# Nanobody recognition of a bacterial shikimate kinase

The target, bacterial shikimate kinase: MANLIVVCGPQAVGKMTVAESLRDKLKYNMMMNHDSIEVSDKIFGFNTPAQREFNSIFRINAFELAVKYNVDLIFTYVAALEMKEEIDYLKSLEVQFTTSGGNFYFIELSADLDTRLKRNLTPHRMKRKASKKDTKWSEENLLKDMQCHKLNTEDGEILFKNHLKIDNTNLYPDEVADIVIEKYKLTANQKEEKEYRYGVW

The starting nanobody, numbered sequentially along its chain: QLQLVESGGGLVQPGGSLRLSCEASGSSASLGDVAWYRQAPGKQRELVAWITLMGRTYYADSVKGRFTISRDNAKNTVYLQMNSLRPEDTAIYYCAAIDPLLPRPAMHWGKGTPVTVSS

Backbone model:
């Protein structure tokens, strides 16, 4: 059966680096919420109805196939936690994976604002931006999201059966991943070293 | 905007049958995963049935063998056939789906259709 680990939190909190550490330690697969955007932009253009529908279908099919083929998956997401519709969406993923015999883990990351602002400017994150003017726009977007949305739960607020909140201000990504693995006693998948037929198609 | 309209509810005797419909309207050409939920008075909303884009189905244990979910993608409609109805099936039944046109993932709900099972 397939497990889903959702790594959630505000921009620049370290979701991708924590997810990459979990992927490497557990031998899980990984999807980011925006993975389809570059492909769909090239096909349909930015922010068109066709692009939006493609991105939605992309996510729907990815989760459905993960369940069907027993693929353990890590998903990164910035949630607006005041919006019931987004909570209900995440609940639908919990239902989908648990009714199929797997598990659902919601890992909520937080860090202080100063740390997030510094992380937003790191070379690793900046290489994923198109240009240097994206740096100012990215900082403005980070601050706007904090003002417009609830990006973390309150103390003691639990939304899911397996809900773990980690303040990672003073933690490396590997330390966060180890906390998650120990909390839920997660075991790494076996990857058989098989002969690859190296082909284009 | 995705709009979901449920229909087919009503009053029925125990052992009877009803067929609920959930019709999608708006600019969406297709539905992804669709679920039926129900909420009895004073109770929490619970999953009844779920159908994926590929047609895989899931049912709550309380309705297995009695309810059947199906979809007609050409009509953007999902159905819930409810057979062998019991008084404990009395609830408001809601259709829920993801709106594929929104930039953020979000689950949307219809207004619900009441079902009453009584002698």
């Amino acid at each position: 059966m397939a497990n889903l680990i959702v790594v959630c939190g505000p921009q620049a909190v370290g979701k991708m680096t924590v997810a990459e550490s979990l992927r490497d330690k557990l031998k899980y697969n990984m999807m980011m919420n925006h993975d389809s955007i570059e492909v769909s932009d090239k096909i349909f253009g930015f922010n068109t109805p066709a692009q939006r529908e493609f991105n939605s279908i992309f996510r729907i099919n990815a989760f459905e196939l993960a369940v069907k083929y027993n693929v353990d998956l890590i998903f990164t997401y910035v949630a607006a936690l005041e919006m019931k519709e987004e909570i209900d969406y995440l609940k639908s993923l919990e239902v989908q994976f648990t009714t199929s015999g797997g598990n659902f883990y919601f890992i909520e990351l937080s860090a202080d604002l100063d740390t997030r602002l510094k992380r937003n400017l790191t070379p690793h994150r900046m290489k994923r931006k198109a240009s240097k003017k994206d740096t100012k726009w990215s900082e403005e977007n980070l601050l706007k999201d904090m003002q417009c949305h609830k990006l973390n739960t309150e103390d003691g607020e639990i939304l899911f059966k397996n809900h773990l909140k980690i303040d990672n201000t003073n933690l490396y990504p590997d330390e966060v991943a180890d906390i998650v693995i120990e909390k839920y006693k997660l075991t790494a998948n076996q990857k058989e070293e098989k002969e690859y037929r190296y082909g284009v198609w | 905007q995705l709009q979901l309209v449920e229909s087919g509810g009503g009053l029925v005797q125990p052992g009877g049958s009803l067929r609920l419909s959930c019709e999608a309207s708006g600019s969406s050409a297709s539905l992804g995963d669709v679920a039926w939920y129900r909420q009895a008075p004073g109770k929490q909303r619970e999953l009844v049935a779920w159908i994926t884009l590929m047609g895989r189905t899931y049912y709550a244990d309380s309705v297995k063998g009695r309810f059947t979910i199906s979809r007609d993608n050409a009509k953007n409609t999902v159905y819930l056939q409810m057979n062998s109805l019991r008084p404990e099936d009395t609830a408001i039944y809601y259709c829920a789906a993801i709106d594929p046109l929104l930039p953020r993932p979000a689950m949307h709900w219809g207004k619900g259709t009441p079902v009453t099972v009584s002698s």

Every structure and outcome here was predicted by computation, with nothing measured in a laboratory.

## The three CDRs and the target helices

L53F/M107I was predicted to render the binder far less sticky toward the target than the starting design, which served as the reference. In CDR2, L53 had only brushed target I57, I60, N61 and E64. In CDR3, M107 had rested against target D88 and shared a main-chain hydrogen bond with target E85. The mutant could not be placed reliably, so the effects of the aromatic ring and the beta-branched isoleucine remained unresolved.

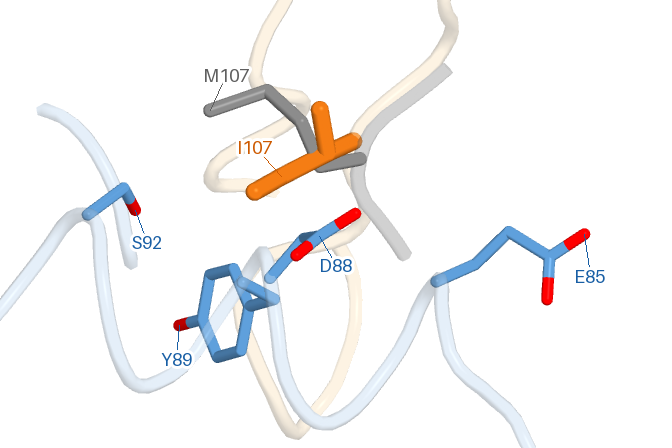
M107I is overlaid on the reference pose, with the old side chain gray, the new one orange, and target E85, D88, Y89 and S92 blue. Only one of the repeated predictions is pictured each time, with dashes for its possible hydrogen bonds; the discussion ignores those that don't recur across predictions.

The A29Y/P100Q mutant showed much poorer predicted binding. In CDR1, A29 had grazed target E53, while P100 in CDR3 had packed against that glutamate and hydrogen-bonded to it backbone to backbone. No dependable complex emerged. Removing the proline ring may have loosened CDR3, or the tyrosine may have crowded CDR1.

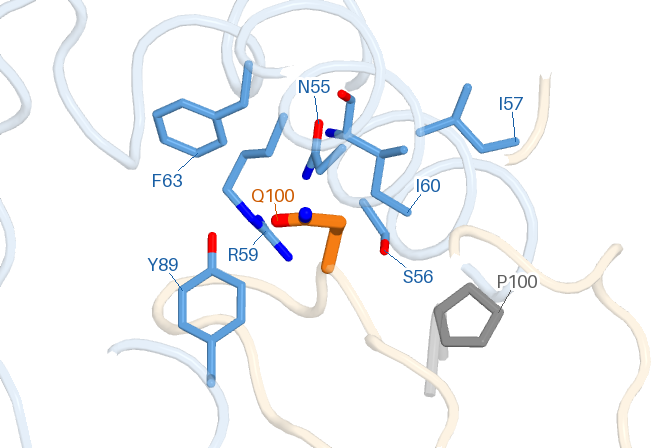
P100Q is overlaid on the reference pose near target S56, I57, R59, I60 and Y89.

Set against the reference, S30Y/M54Y/P103Y was modelled as a weaker binder. Binder S30 had hydrogen-bonded to target E53, and binder P103 had leaned on target R52. Binder M54 had lain across target N61, E64 and L65, with a backbone hydrogen bond to E64. Bulky rings in all three loops may have been hard to accommodate, although the mutant's placement was too uncertain to tell.

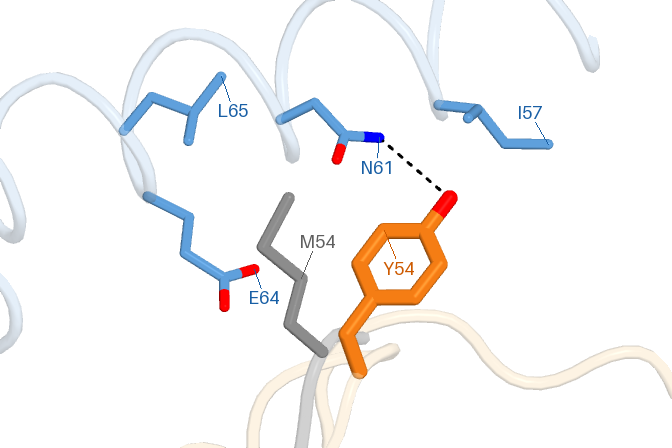
M54Y is shown with target I57, N61, E64 and L65.

With T52I/Y58S, the binder was expected to bind far less tightly. Both CDR2 residues had formed hydrogen bonds, T52 to target E64 and Y58 to target S100. Isoleucine has no hydroxyl to offer a carboxylate, and serine falls well short of a tyrosine's reach. Either loss could have mattered, but the mutant yielded no trustworthy pose.

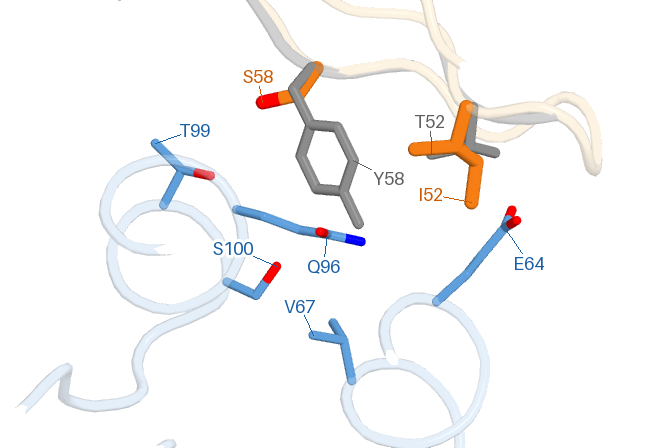
T52I and Y58S are overlaid on the reference pose near target E64, V67, Q96, T99 and S100.

A29V, within CDR1, was predicted to favor binding. The alanine's faint contact with target E53 disappeared, and the valine found no lasting partner, but binder P100 gained a backbone hydrogen bond to target S56. The benefit was therefore probably indirect, perhaps arising from the way the loops settled together. This mutant became the reference.

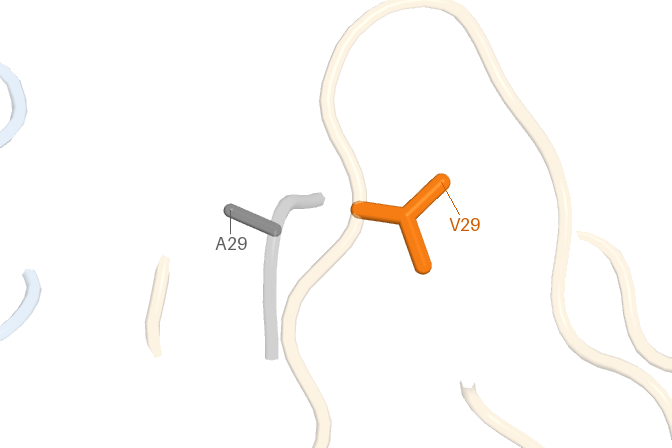
A29V is shown with the old binder overlaid on the new pose and no target residue near enough to draw.

## The loops around target E53, S56 and I57

S30R/D99S/P100L made the binder stickier in the prediction, and all three changes were carried forward. Binder R30 replaced serine's hydrogen bond to target E53 with a salt bridge. Binder S99, like the aspartate before it, only skimmed target S56. Binder L100 kept the backbone hydrogen bond to target S56 and added packing against S56 and I57. Together, better charge matching and new nonpolar contact plausibly outweighed the lost packing of binder I98 on target I60 and binder R104 on target E86.

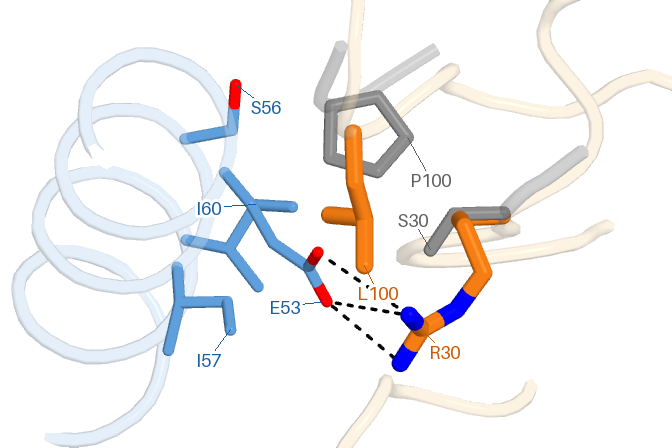
P100L and S30R are shown with target E53, S56, I57 and I60.

The L100Y/P103V mutant showed far poorer computed binding. Binder L100 had fitted against target S56 and I57, and binder P103 against target R52. Tyrosine may have been too large for that helical surface, or valine may have reshaped the loop. Without a credible pose, neither explanation could be preferred.

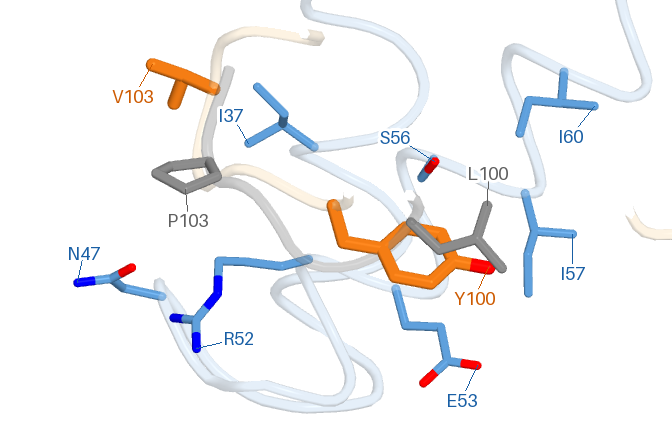
L100Y and P103V are shown with target N47, R52, E53, S56 and I57.

Compared with the reference, R30S/S99F/M107F was a much weaker binder in the model. Binder S30 lost the salt bridge to target E53, and binder F99 still scarcely reached target S56. Binder F107 lay against target E85, without methionine's main-chain hydrogen bond there or its packing on target D88 and S92. The whole nanobody shifted, bringing its Y37 into a hydrogen bond with target D88 and pulling its L47 off target V95.

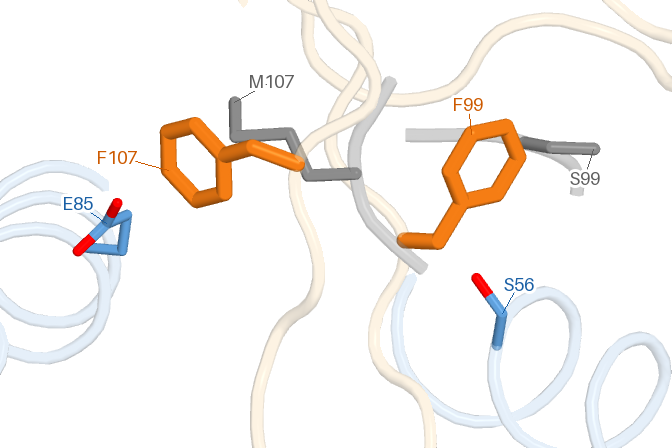
M107F and S99F are shown with target S56 and E85, the old binder overlaid on the new pose.

With R30S/L100V/M107F, binding was expected to be far looser. Binder V100 retained the backbone hydrogen bond to target S56 but now packed against target R59 and Y89. The salt bridge to target E53 and the main-chain bond to target E85 vanished again, in a similar displacement. The repetition pointed toward the shared changes, R30S and M107F, without separating them.

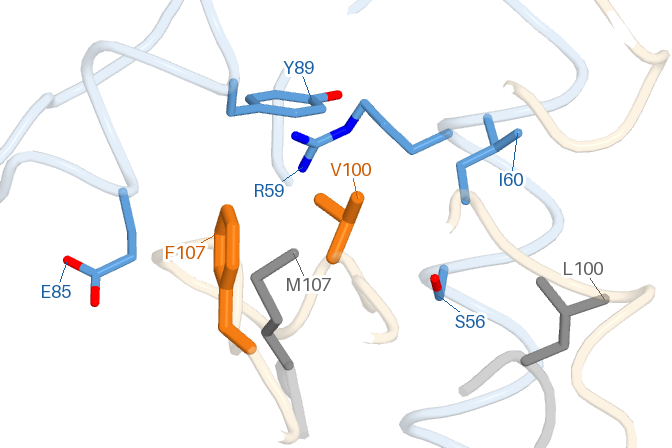
L100V and M107F are shown with target S56, R59, E85 and Y89, the old binder overlaid on the new pose.

L53Y/M54A/P103Q, spanning CDR2 and CDR3, had a roughly neutral influence on predicted binding and was not retained. Binder Y53 kept leucine's contact with target I57 but not I60, while binder A54 surrendered methionine's packing on target N61, E64 and L65. Binder Q103 met target N47 instead of R52, and binder R104 regained packing on target E86. These positions appeared to allow some latitude, although gains and losses might have cancelled.

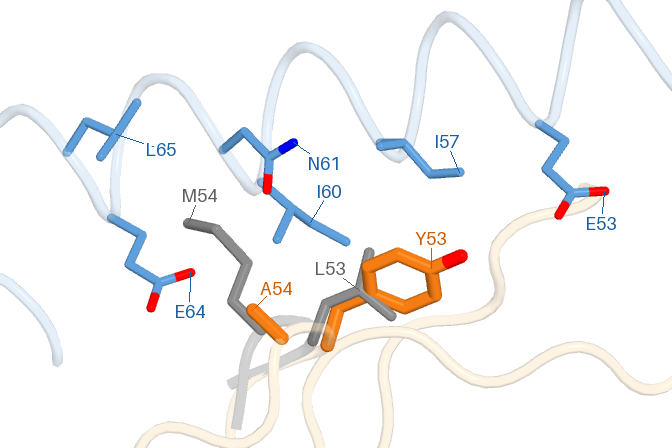
L53Y and M54A are shown with target I57, I60, N61, E64 and L65.

## CDR3 from target R52 to D88, and the CDR2 flank

L101N/M107R was predicted to make the binder stickier and became the reference. Binder N101 stayed against target E53 but lacked leucine's backbone hydrogen bond to target R52. Binder R107 preserved methionine's contacts with target E85, D88 and S92, adding a salt bridge to D88 and a hydrogen bond to its backbone. Binder D33, W50 and H108 also gained packing on target I60, Q96 and E85, respectively. A long, flexible chain with a positive tip seemed well suited to this acidic patch, though the two changes were not tested apart.

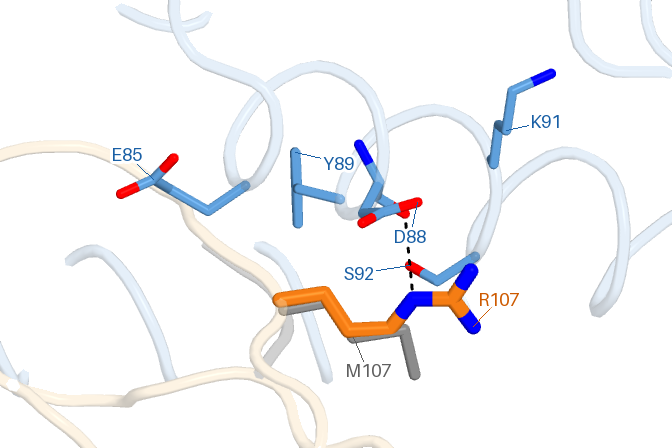
M107R is shown with target E85, D88, Y89, K91 and S92.

The W50S/N101W/R104K mutant showed much poorer modelled binding. Binder W50 had rested on target Q96, and binder N101 on target E53. Binder R104 had linked the backbone of target V78 to the carboxylate of target E86. Lysine keeps the charge but lacks arginine's broad array of hydrogen-bond donors. That may have contributed, as may the large size changes at the other sites, but no reliable pose was available to distinguish them.

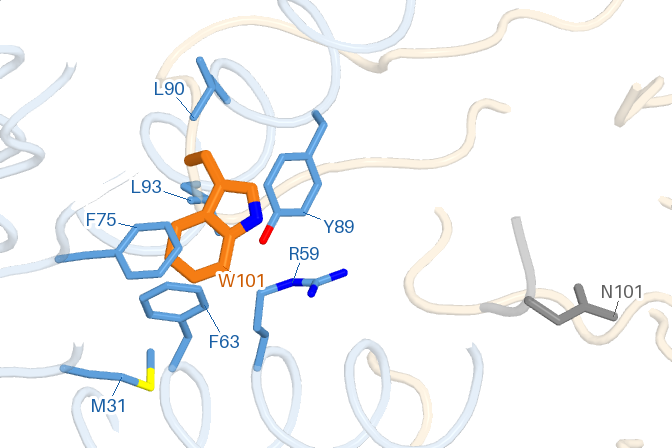
N101W is overlaid on the reference pose near target R59, F63, F75, Y89 and L93.

Relative to the reference, R30K/M54Y/N101W was predicted to be a far weaker binder. Binder R30 by then only grazed target E53, as did its lysine replacement. Binder Y54 packed on target N61 instead of E64, and binder W101 added hydrogen bonds to target R52 and E53. Elsewhere, binder L53 left target I57 and binder R107 lost its salt bridge to target D88, losses that may have outweighed the local gains.

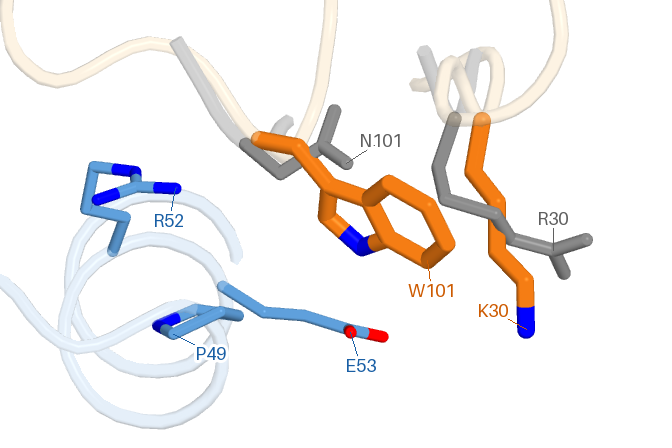
N101W and R30K are shown with target P49, R52 and E53.

With R104T/P105E, the binder was expected to hold the target much less tightly. Binder R104 had bonded to target V78 and E86, and binder P105 had nestled among target R59, Y77 and Y89. The mutant's position was uncertain. Threonine could not supply the salt bridge, however, and glutamate probably suited the aromatic rings and nearby acids less well than proline had.

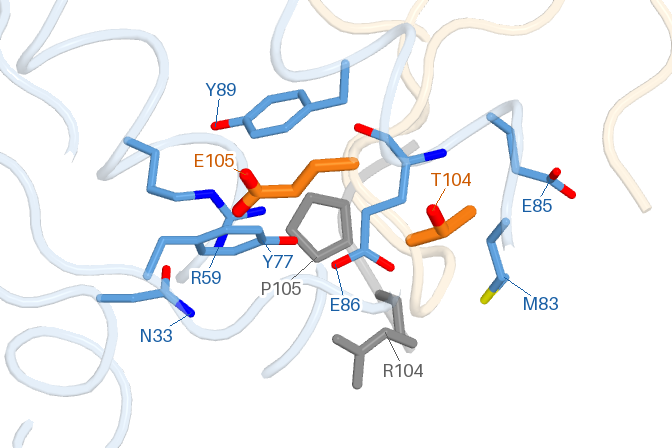
P105E and R104T are overlaid on the reference pose near target R59, Y77, E85, E86 and Y89.

P103G, within CDR3, strongly disfavored binding in the prediction. Proline's packing against target R52 dwindled to a glancing touch. Binder D33 also left target I60, and the salt bridge between binder R107 and target D88 broke, although binder W50 and R104 gained some packing. Glycine both removes the side chain and frees the backbone, so a more mobile loop may explain how far the effect spread.

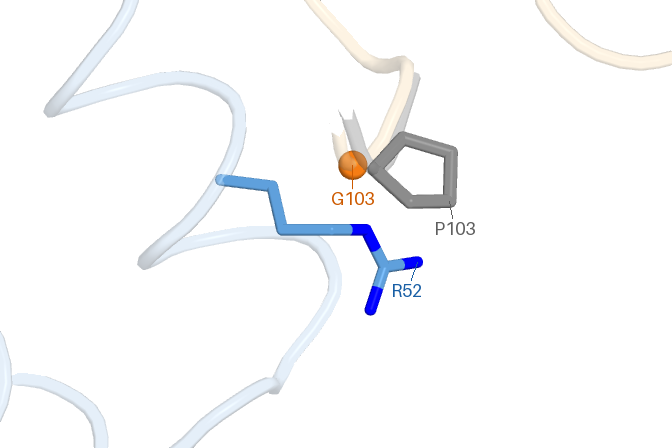
P103G is shown with target R52.

R56H/R107G left the binder less sticky in the model. Binder H56 lay against target E64, as the arginine had. Binder G107 kept the main-chain hydrogen bond to target E85 but lost the interactions with target D88 and S92. Binder D33 and Y58 also came away from target I60 and T99. The contacts suggested R107G as the costlier change, although it was not tested alone.

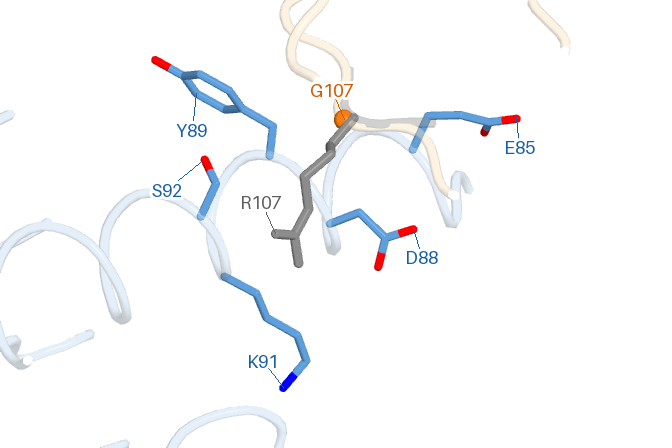
R107G is shown with target E85, D88, Y89, K91 and S92.

The R56Y/R104I/R107E mutant showed far poorer predicted binding. The three binder arginines had faced target E64, E86 and D88, respectively, and none of their replacements held a stable contact. The nanobody moved, and its T52 lost the hydrogen bond to target E64. Removing positive charges while adding a carboxylate probably spoiled the match to this acidic surface.

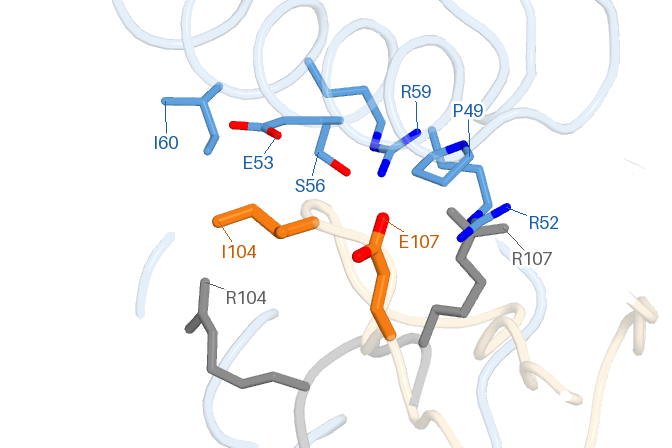
R107E and R104I are shown with target R52, E53, S56 and R59, the old binder overlaid on the new pose.

## The interface as a whole

The best design carried A29V/S30R/D99S/P100L/L101N/M107R. It was predicted to bind far better than the starting nanobody, and its interface was modelled with confidence.

Its sequence: QLQLVESGGGLVQPGGSLRLSCEASGSSVRLGDVAWYRQAPGKQRELVAWITLMGRTYYADSVKGRFTISRDNAKNTVYLQMNSLRPEDTAIYYCAAISLNLPRPARHWGKGTPVTVSS

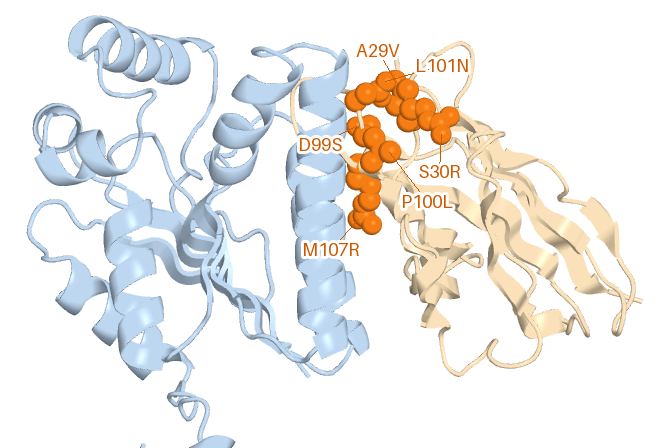
The whole final complex is shown with the target pale blue, the binder pale orange, and side chains that differ from the start as orange spheres.

The predictions favored a CDR3 that met the target's acidic patch with arginines: binder R104 for target E86 and the V78 backbone, and binder R107 for target D88. Binder W109 also hydrogen-bonded to that aspartate, while the main chain at binder position 107 paired with target E85. Nonpolar side chains supplied much of the packing, with binder L100 on target S56 and I57, binder I98 on target Y89, binder P103 on target R52, and binder P105 among target R59, Y77 and Y89.

Outside CDR3, the favored designs had valine at binder position 29 and arginine at 30, though the arginine's salt bridge did not persist. They kept the hydroxyl of binder T52 at target E64, and the best placed aromatic W50 and Y58 against target Q96 and T99.

The clearest change to avoid was glycine at binder position 103, where glutamine had been tolerated in combination. On the less direct evidence of combined changes, the predictions also disfavored replacing binder R104 or P105, putting large aromatics at binder positions 54, 100 or 101, and giving position 107 a beta-branched, aromatic or acidic side chain, or none at all.